Substitutions in a minibinder against the Mycoplasmopsis ATP synthase epsilon chain

The starting design was a helical minibinder of 76 residues that lay across the strands of the ATP synthase epsilon chain from Mycoplasmopsis and reached a helical region beside them. All structures and outcomes here were computed, so the rankings reflect predictions and not measured affinities.

Target sequence: MINRKTTYLKITTLQEIFFEGPVKSVTLRTKAGGAICLQPNRTPFFSTIDICELTINTPRDKDYKICSIGGGLVYADASNINIITDDIIFGKNINIERAKIDRDFALAQLEKFRDTKEEVQYEIKLRKALNRIDVYNRNNN

Starting binder sequence: DLVEILERLFRAYTKTPYYIKNQEEAYEVFDKLFSEMSPKEMEEYFEGKSDEEMEEYLKKLREEVRKEKEEKEKKQ

A model of the two together, with the target as the first chain:
């Protein structure tokens, strides 16, 4: 039967499995499609993932989780969602003071390297730090 | 399998100086790859490729993306 209530999520970093298990949905943002909710019974799909909030299930679910993801790749089909990333953290594990330090460092580097090739890398670092701060605030409010 | 191939492609590219310095454009390379190959085509093409061959393929796509961006900016 093809009308599944859950799909199997596997999120891997380059060194380990970050999360694995059945889920009702995953919400994330793609560059091409914007915000997207991946659910069971989907046709095959792959894309890049933007720096964004990634949620597993919905806030009403007891197994709801929120993450900050700093980019990656996603492949999904009818029964699986696979995410490959080098930058992900659960909202509850975010060190807010470190995230603020990273934000301030990136801002200082952006000023120092304005109008240079290095500017883009610090813009990315800033976006990642801001994303972690936003996710932290959503998880604790 | 396809997930393993995607993991290898991601690892091969994320260790390059290009990715470290320009992550946003690096993901444009993956977007172009996905637009040019279906999941089945990607699995068939990259089966048996070395990490170096995968990196070289992505490097060629990067040059194409860069050229396409330059042409669009000149026309605006």
């Amino acid at each position: 039967m093809i009308n599944r209530k859950t799909t199997y999520l596997k999120i891997t970093t380059l060194q380990e499995i970050f999360f694995e298990g059945p889920v009702k949905s995953v919400t994330l943002r793609t560059k091409a499609g914007g915000a997207i909710c991946l659910q069971p019974n989907r046709t095959p799909f792959f894309s890049t993932i933007d720096i964004c909030e990634l949620t597993i299930n919905t806030p009403r679910d007891k197994d709801y989780k929120i993450c900050s993801i700093g980019g990656g790749l996603v492949y999904a089909d009818a029964s699986n969602i696979n995410i490959i990333t080098d930058d992900i953290i659960f909202g509850k594990n975010i060190n807010i003071e470190r995230a603020k330090i990273d934000r301030d460092f990136a801002l200082a580097q952006l000023e120092k390297f304005r109008d240079t090739k290095e500017e883009v890398q610090y813009e990315i670092k800033l976006r990642k730090a801001l994303n972690r701060i936003d996710v932290y605030n959503r998880n604790n409010n | 399998d396809l997930v393993e191939i995607l993991e290898r492609l991601f690892r091969a590219y994320t260790k390059t100086p290009y990715y470290i310095k320009n992550q946003e454009e690096a993901y444009e390379v993956f977007d172009k790859l996905f637009s040019e190959m279906s999941p089945k085509e990607m699995e068939e093409y990259f089966e048996g490729k070395s990490d170096e061959e995968m990196e070289e393929y992505l490097k060629k796509l990067r040059e194409e993306v860069r050229k396409e961006k330059e042409e669009k900016e000149k026309k605006q």

In the binder's first helix, L2 and L6 rested on target Y75, V3 met target N82, E7 hydrogen-bonded to target T12, and F10 sat among target L14, G72, L73, I84, T85 and D86. Y19, in the second helix, hydrogen-bonded to target D86. The third helix presented Q23, E24, Y27, F30, D31 and F34 to a surface running from target R127 and K128 to F46, where binder P39 and M42 also lay. Each trial altered the incumbent, the best design so far, and all substitutions refer to the binder.

Trial 1 made D31R, which ranked far worse. Binder D31 had nestled against target T48 and hydrogen-bonded to it, whereas arginine found no lasting partner. The binder moved, losing contacts from F10 to target L14, Q23 to target G70, and Y27 to target G72. A long, positive side chain probably could not replace a short hydrogen-bond acceptor here.

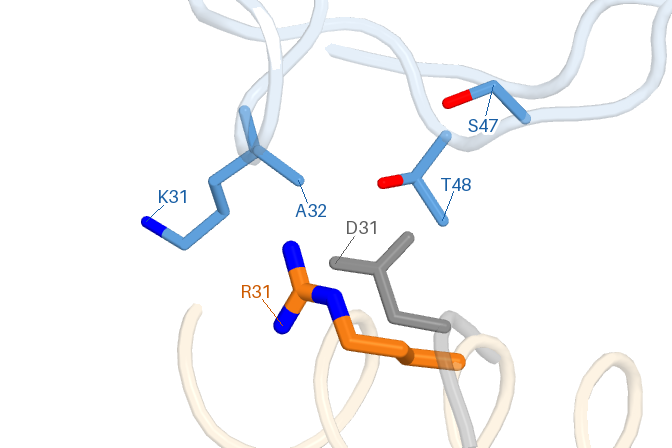
D31R beside target K31, A32, S47 and T48, with the old side chain in gray, the new one in orange and target residues in blue. These views use one predicted model apiece and draw its polar contacts as dashes; the text goes by what most predictions agree on, which may be fewer bonds.

Trial 2 made L2V, a better predicted binder that became the incumbent. Valine kept leucine's contact with target Y75, and binder Y27 gained one with target L73. The smaller hydrophobic side chain may have let the binder settle differently against the strands.

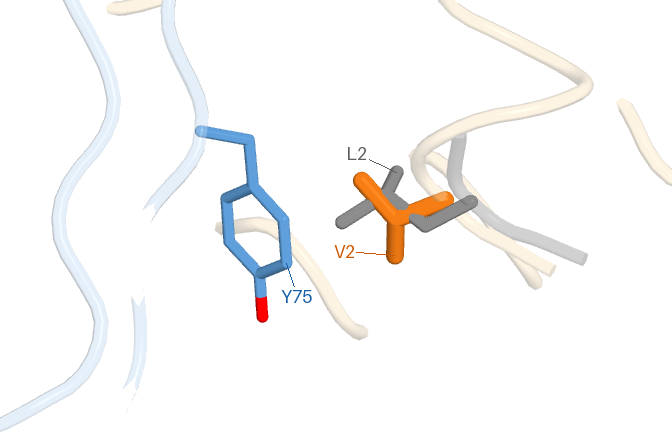
L2V beside target Y75.

Trial 3 added I20K+P39A+E70A, which was predicted to improve binding and was carried forward. Position 20 still only grazed target Q121, alanine at 39 lay against target F46 and Y75 as proline had, and position 70 remained off the interface. These unchanged contacts did not explain the gain, and no substitution could be credited alone.

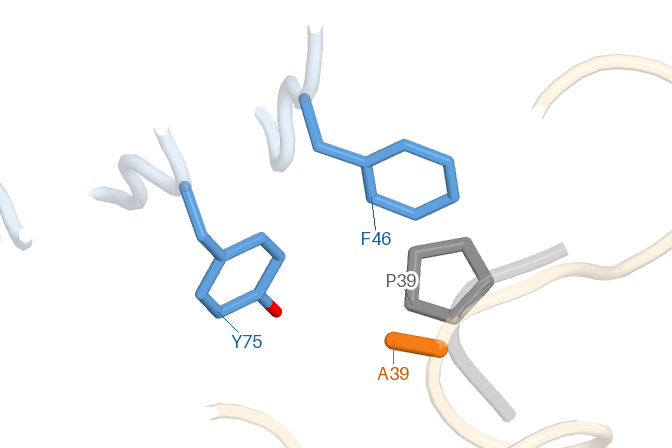
P39A beside target F46 and Y75.

In trial 4, E24T+F34R+S38P ranked about the same and was not kept. Threonine gave up E24's salt bridges to target K31 and R127, but also removed a negative charge near target D50. Arginine at 34 lost target L73, stayed against F46 and S47, and hydrogen-bonded to the F46 backbone. Proline at 38 lost a faint touch on target F46, while binder V3 and L6 picked up target Y75 and L73, respectively. Gains and losses may have cancelled.

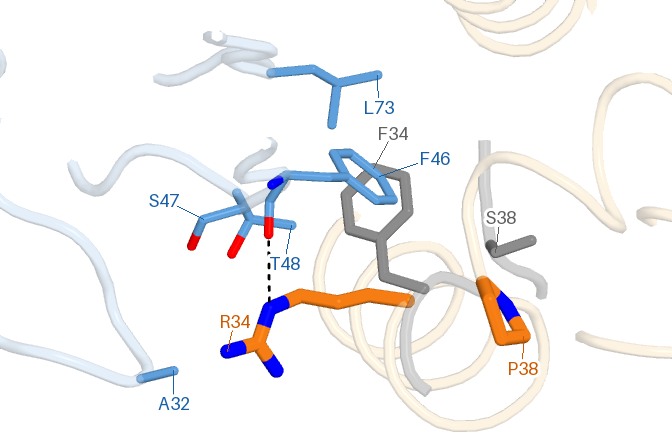
F34R and S38P with target A32, F46, S47, T48 and L73.

Trial 5, D1S, left the ranking essentially unchanged. Neither residue at the binder's tip engaged the target, and a new contact between binder R11 and target L14 brought no evident benefit.

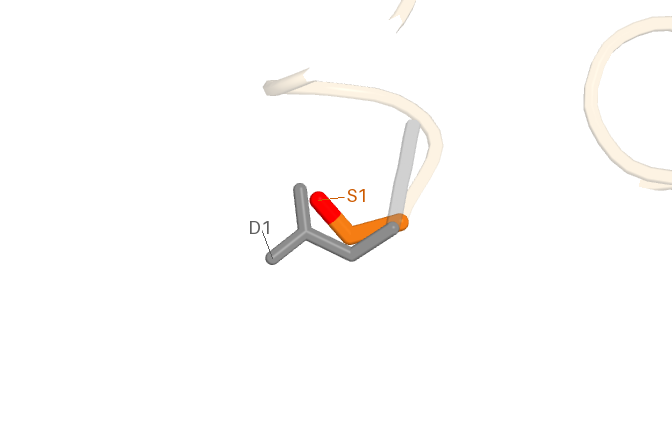
D1S, with no target residue near enough to draw.

For V3P, in trial 6, the predicted effect was neutral. Proline kept the contact with target N82 and added Y75, and binder R11 again leaned on target L14. Proline is often tolerated in a helix's first turn, which may explain why it fitted.

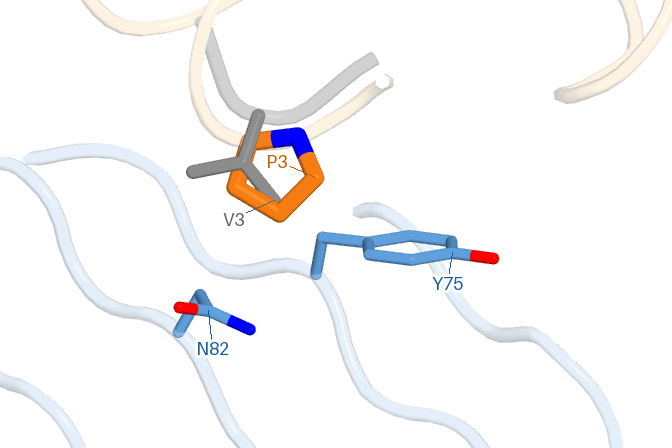
V3P beside target Y75 and N82.

Trial 7 tried R11K, which ranked level with the incumbent. Arginine had hydrogen-bonded to the backbone of target L14, while lysine only brushed that residue. The bond apparently contributed little.

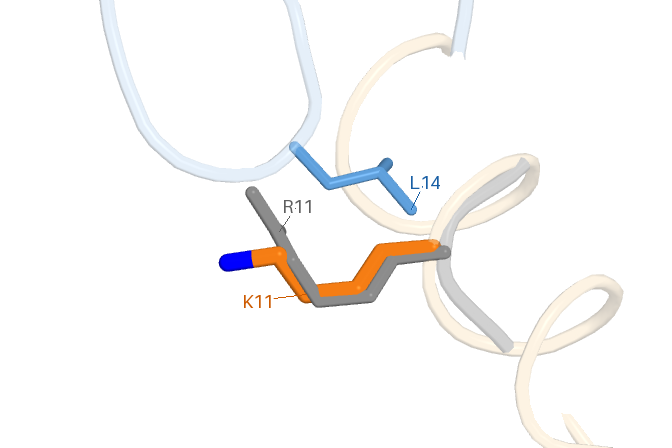
R11K beside target L14.

E7L, in trial 8, made no appreciable difference to predicted binding. Leucine gave up the hydrogen bond to target T12 but lay against both T12 and I84. Nonpolar contact seemed an adequate replacement on this part of the sheet.

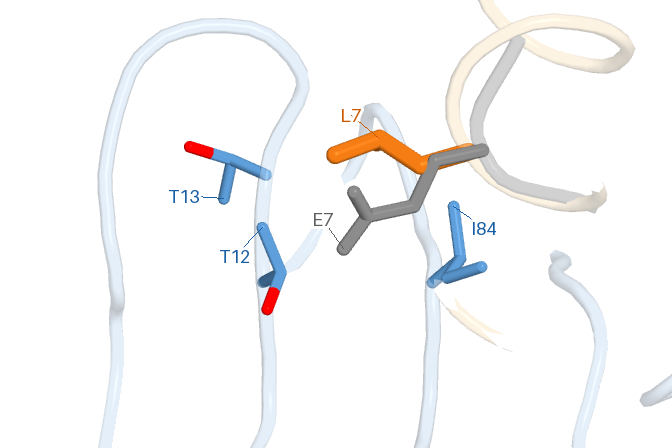
E7L beside target T12, T13 and I84.

Trial 9 combined E7D+Y19H+E24R and was a far poorer predicted binder. It could not be placed reliably on the target, so its contacts were unknown. The shorter residues at 7 and 19 may have fallen short of target T12 and D86, and arginine at 24 would have faced the positive target residues K31 and R127. Their separate effects could not be resolved.

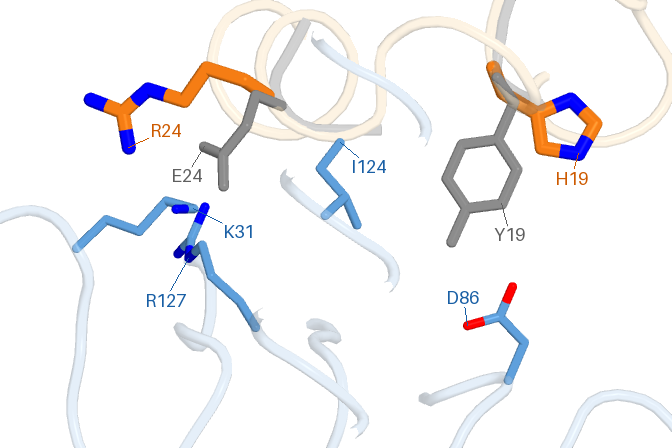
E24R and Y19H laid onto the earlier design's pose, with target K31, D86, I124 and R127.

The predicted effect of trial 10, F10W+Y19F+E24Q, was strongly negative. Tryptophan kept target L14, L73 and I84 but lost T85 and D86. Phenylalanine at 19, lacking the hydroxyl, no longer hydrogen-bonded to target D86, and glutamine at 24 kept target I124 without the salt bridges. Binder Q23 also lost its bond to target G70, and new contacts from binder V3 and F34 did not compensate. Since trial 4 had tolerated losing those salt bridges, the loosened hold around target D86 was the likelier cause.

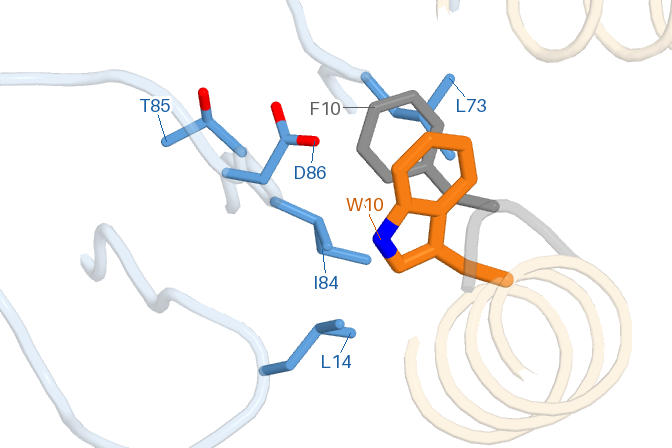
F10W among target L14, L73, I84, T85 and D86.

With E7W+K20Y+F30M, trial 11 ranked worse. Tryptophan kept target I84 but lost T12, tyrosine at 20 merely skimmed target D86 and Q121, and methionine at 30 preserved the contact with target L73. Binder R11 and N22 let go of target L14 and V120, respectively. Added bulk at 7 or the lost ring at 30 may have impaired the fit, but neither was tested alone.

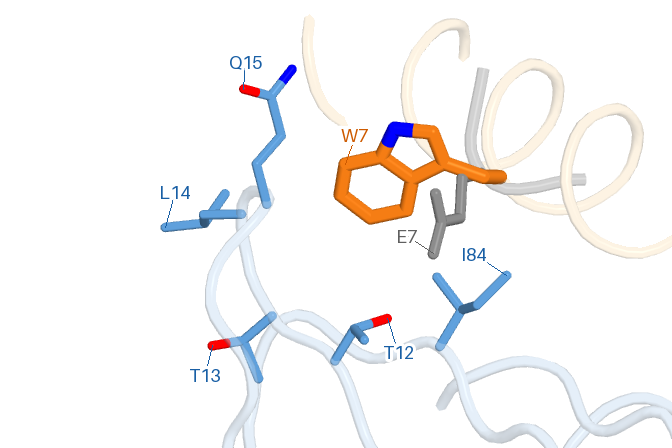
E7W beside target T12, T13, L14, Q15 and I84.

Trial 12, F10L+Y27H+F34Y, was predicted to impair binding severely. No dependable arrangement of the complex emerged. In the incumbent, Y27 had lain against target T48, G71 and G72 and hydrogen-bonded to the G72 backbone. Glycines leave room for a large ring to approach the main chain, and shrinking this ring together with F10 plausibly weakened the centre of the interface. The hydroxyl added at 34 could also have contributed.

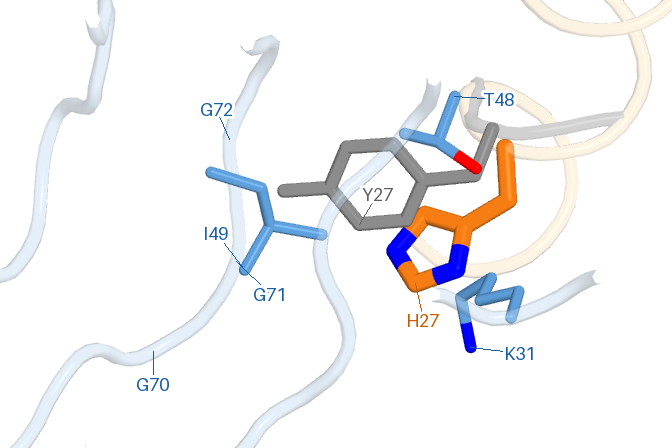
Y27H laid onto the earlier design's pose, with target K31, T48, I49, G70, G71 and G72.

In trial 13, E7D+N22A+D31Y ranked far worse. Aspartate at 7 lost target T12 and I84, alanine at 22 lost target V120, and tyrosine at 31 touched target T48 without hydrogen-bonding to it. The binder slid, with F10 leaving target T85 and D86 and Q23 losing its bond to target G70. The resemblance to trial 1 suggested a role for position 31, though the other substitutions may have shared the blame.

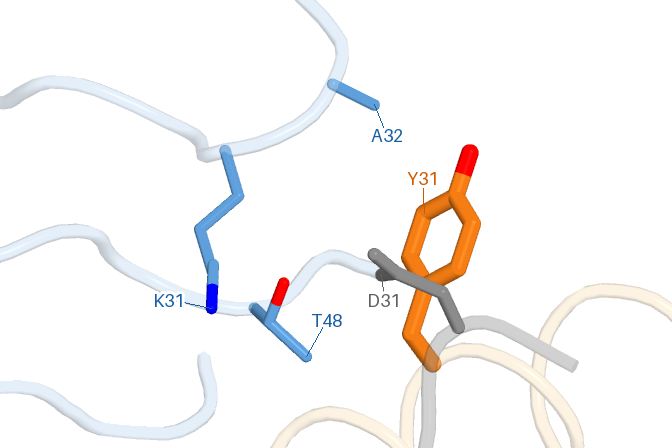
D31Y beside target K31, A32 and T48.

Trial 14 made D31E+M37R+S38V, a much poorer predicted binder. Glutamate kept the hydrogen bond to target T48 and added one to its backbone. Arginine at 37 lost a marginal contact with target F46, which valine at 38 retained. Binder L6, F10 and F34 gained contacts, but T14, Y19 and N22 lost their seats on target L14, D86 and V120, respectively. Glutamate's extra length may have disturbed the wider fit, although its effect was not isolated.

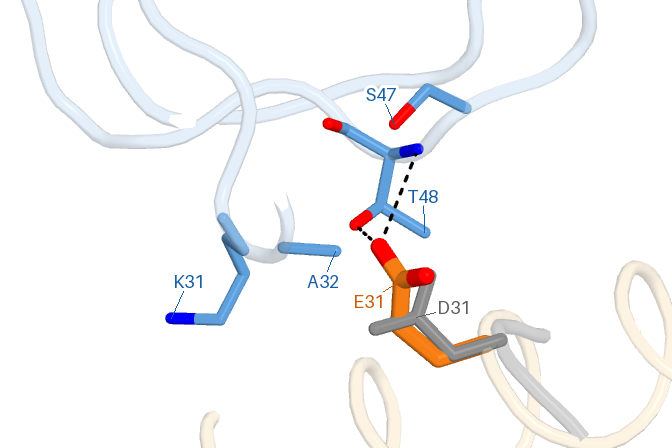
D31E beside target K31, A32, S47 and T48.

Y57F, in trial 15, ranked neither better nor worse. The position lay in the binder's fifth helix, and neither ring engaged the target.

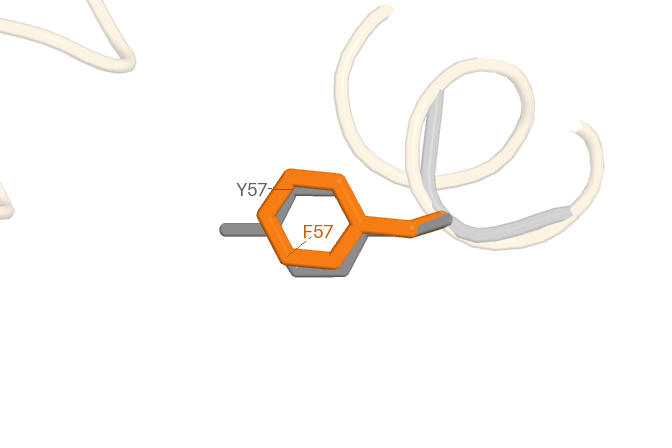
Y57F, with no target residue near enough to draw.

Trial 16 tested E4D, and the predicted effect was negligible. Neither acid made a stable contact with the target, and binder R11 again settled against target L14 without changing the ranking.

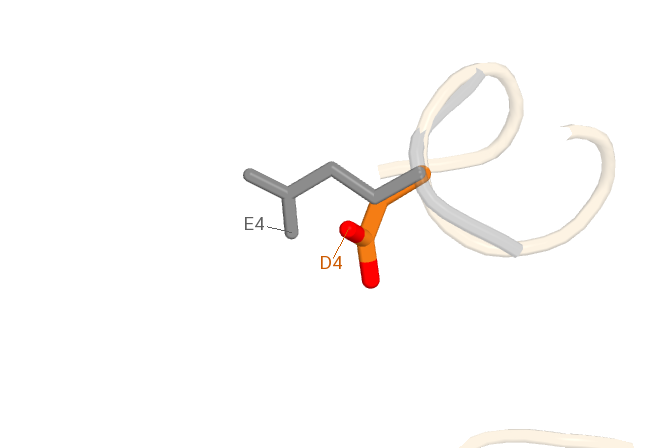
E4D, with no target residue near enough to draw.

Trial 17 joined V3P+E7L+R11K and ranked much like the incumbent. Proline met target Y75 and N82, leucine covered target T12 and I84, and lysine rested on target L14 without arginine's hydrogen bond. Substitutions that had been neutral separately stayed neutral together.

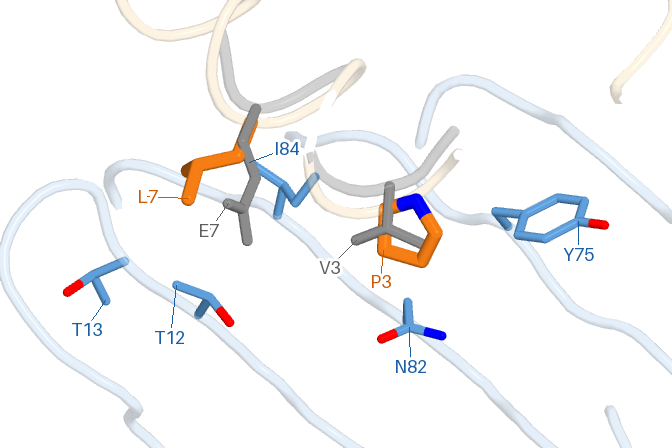
E7L and V3P with target T12, T13, Y75, N82 and I84.

Q23Y, in trial 18, was predicted to impair binding. Tyrosine kept the hydrogen bond to the target G70 backbone and the contact with target I124, but lay against target K128 instead of hydrogen-bonding to it. Binder N22 also lost target V120. Glutamine's slim amide, which both donates and accepts hydrogen bonds, seemed better suited to bridging the target's loop and helix.

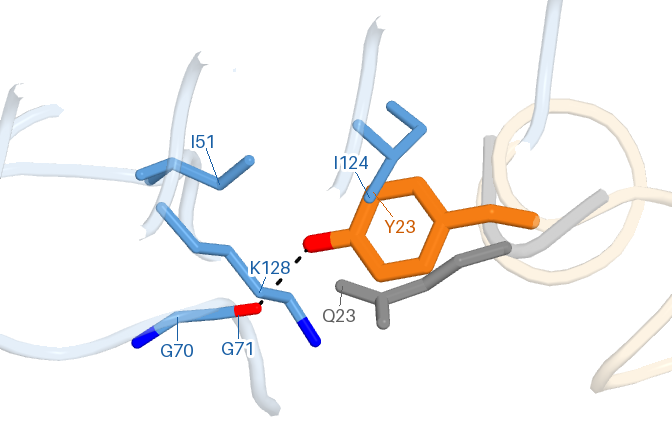
Q23Y among target I51, G70, G71, I124 and K128.

Trial 19, V3P+E7L+K49M, gave a comparable predicted binder and was not kept. Proline and leucine repeated their contacts from trial 17, while binder position 49, in a loop, stayed clear of the target as either residue.

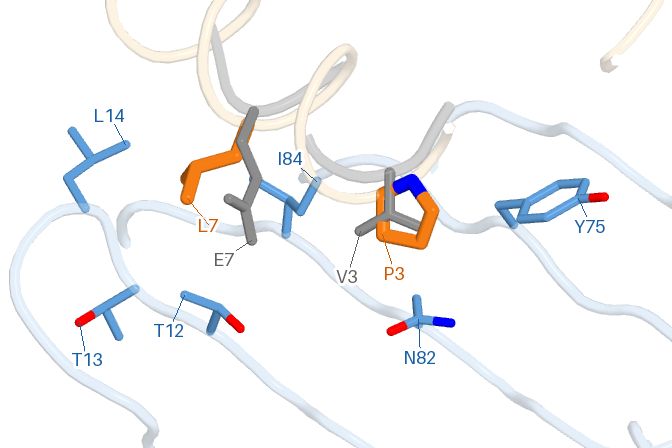
E7L and V3P with target T12, T13, L14, Y75, N82 and I84.

The best design overall was therefore that of trial 3, carrying L2V+I20K+P39A+E70A. It ranked far better than the start, and its interface was predicted with confidence.

Final binder sequence: DVVEILERLFRAYTKTPYYKKNQEEAYEVFDKLFSEMSAKEMEEYFEGKSDEEMEEYLKKLREEVRKEKAEKEKKQ

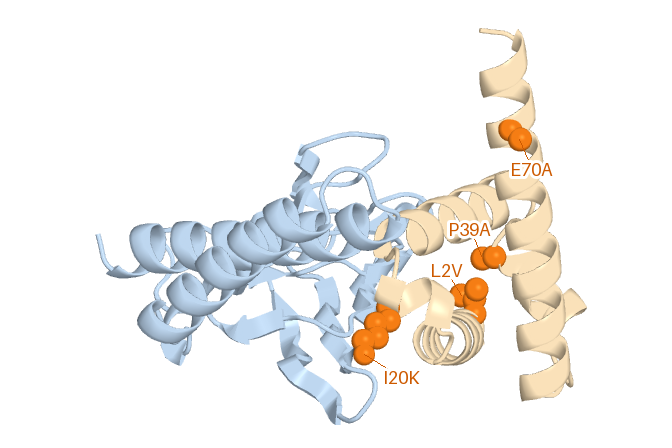
The final complex, with the target in pale blue, the binder in pale orange and side chains that differ from the start as orange spheres.

The predictions favored keeping the centre of the interface intact. Single substitutions supported aspartate over arginine at binder position 31, against target T48, and glutamine over tyrosine at 23, between target G70 and K128. Combined substitutions suggested, less directly, keeping phenylalanine at 10 on the patch around target L73 and I84, tyrosine at 19 for its bond to target D86, and tyrosine at 27 over the target's glycines. Near target Y75 and F46, small nonpolar residues were favored: valine at 2 and, as part of a group, alanine at 39.

Binder position 7 accepted glutamate or leucine, positions 3 and 11 tolerated the changes tried, and the E24 salt bridges appeared replaceable in one combination. The changes to avoid, on these predictions, were longer or bulkier residues at 31 and a ring at 23 and, more tentatively, aspartate or tryptophan at 7 and altered aromatics at 10, 19 and 27.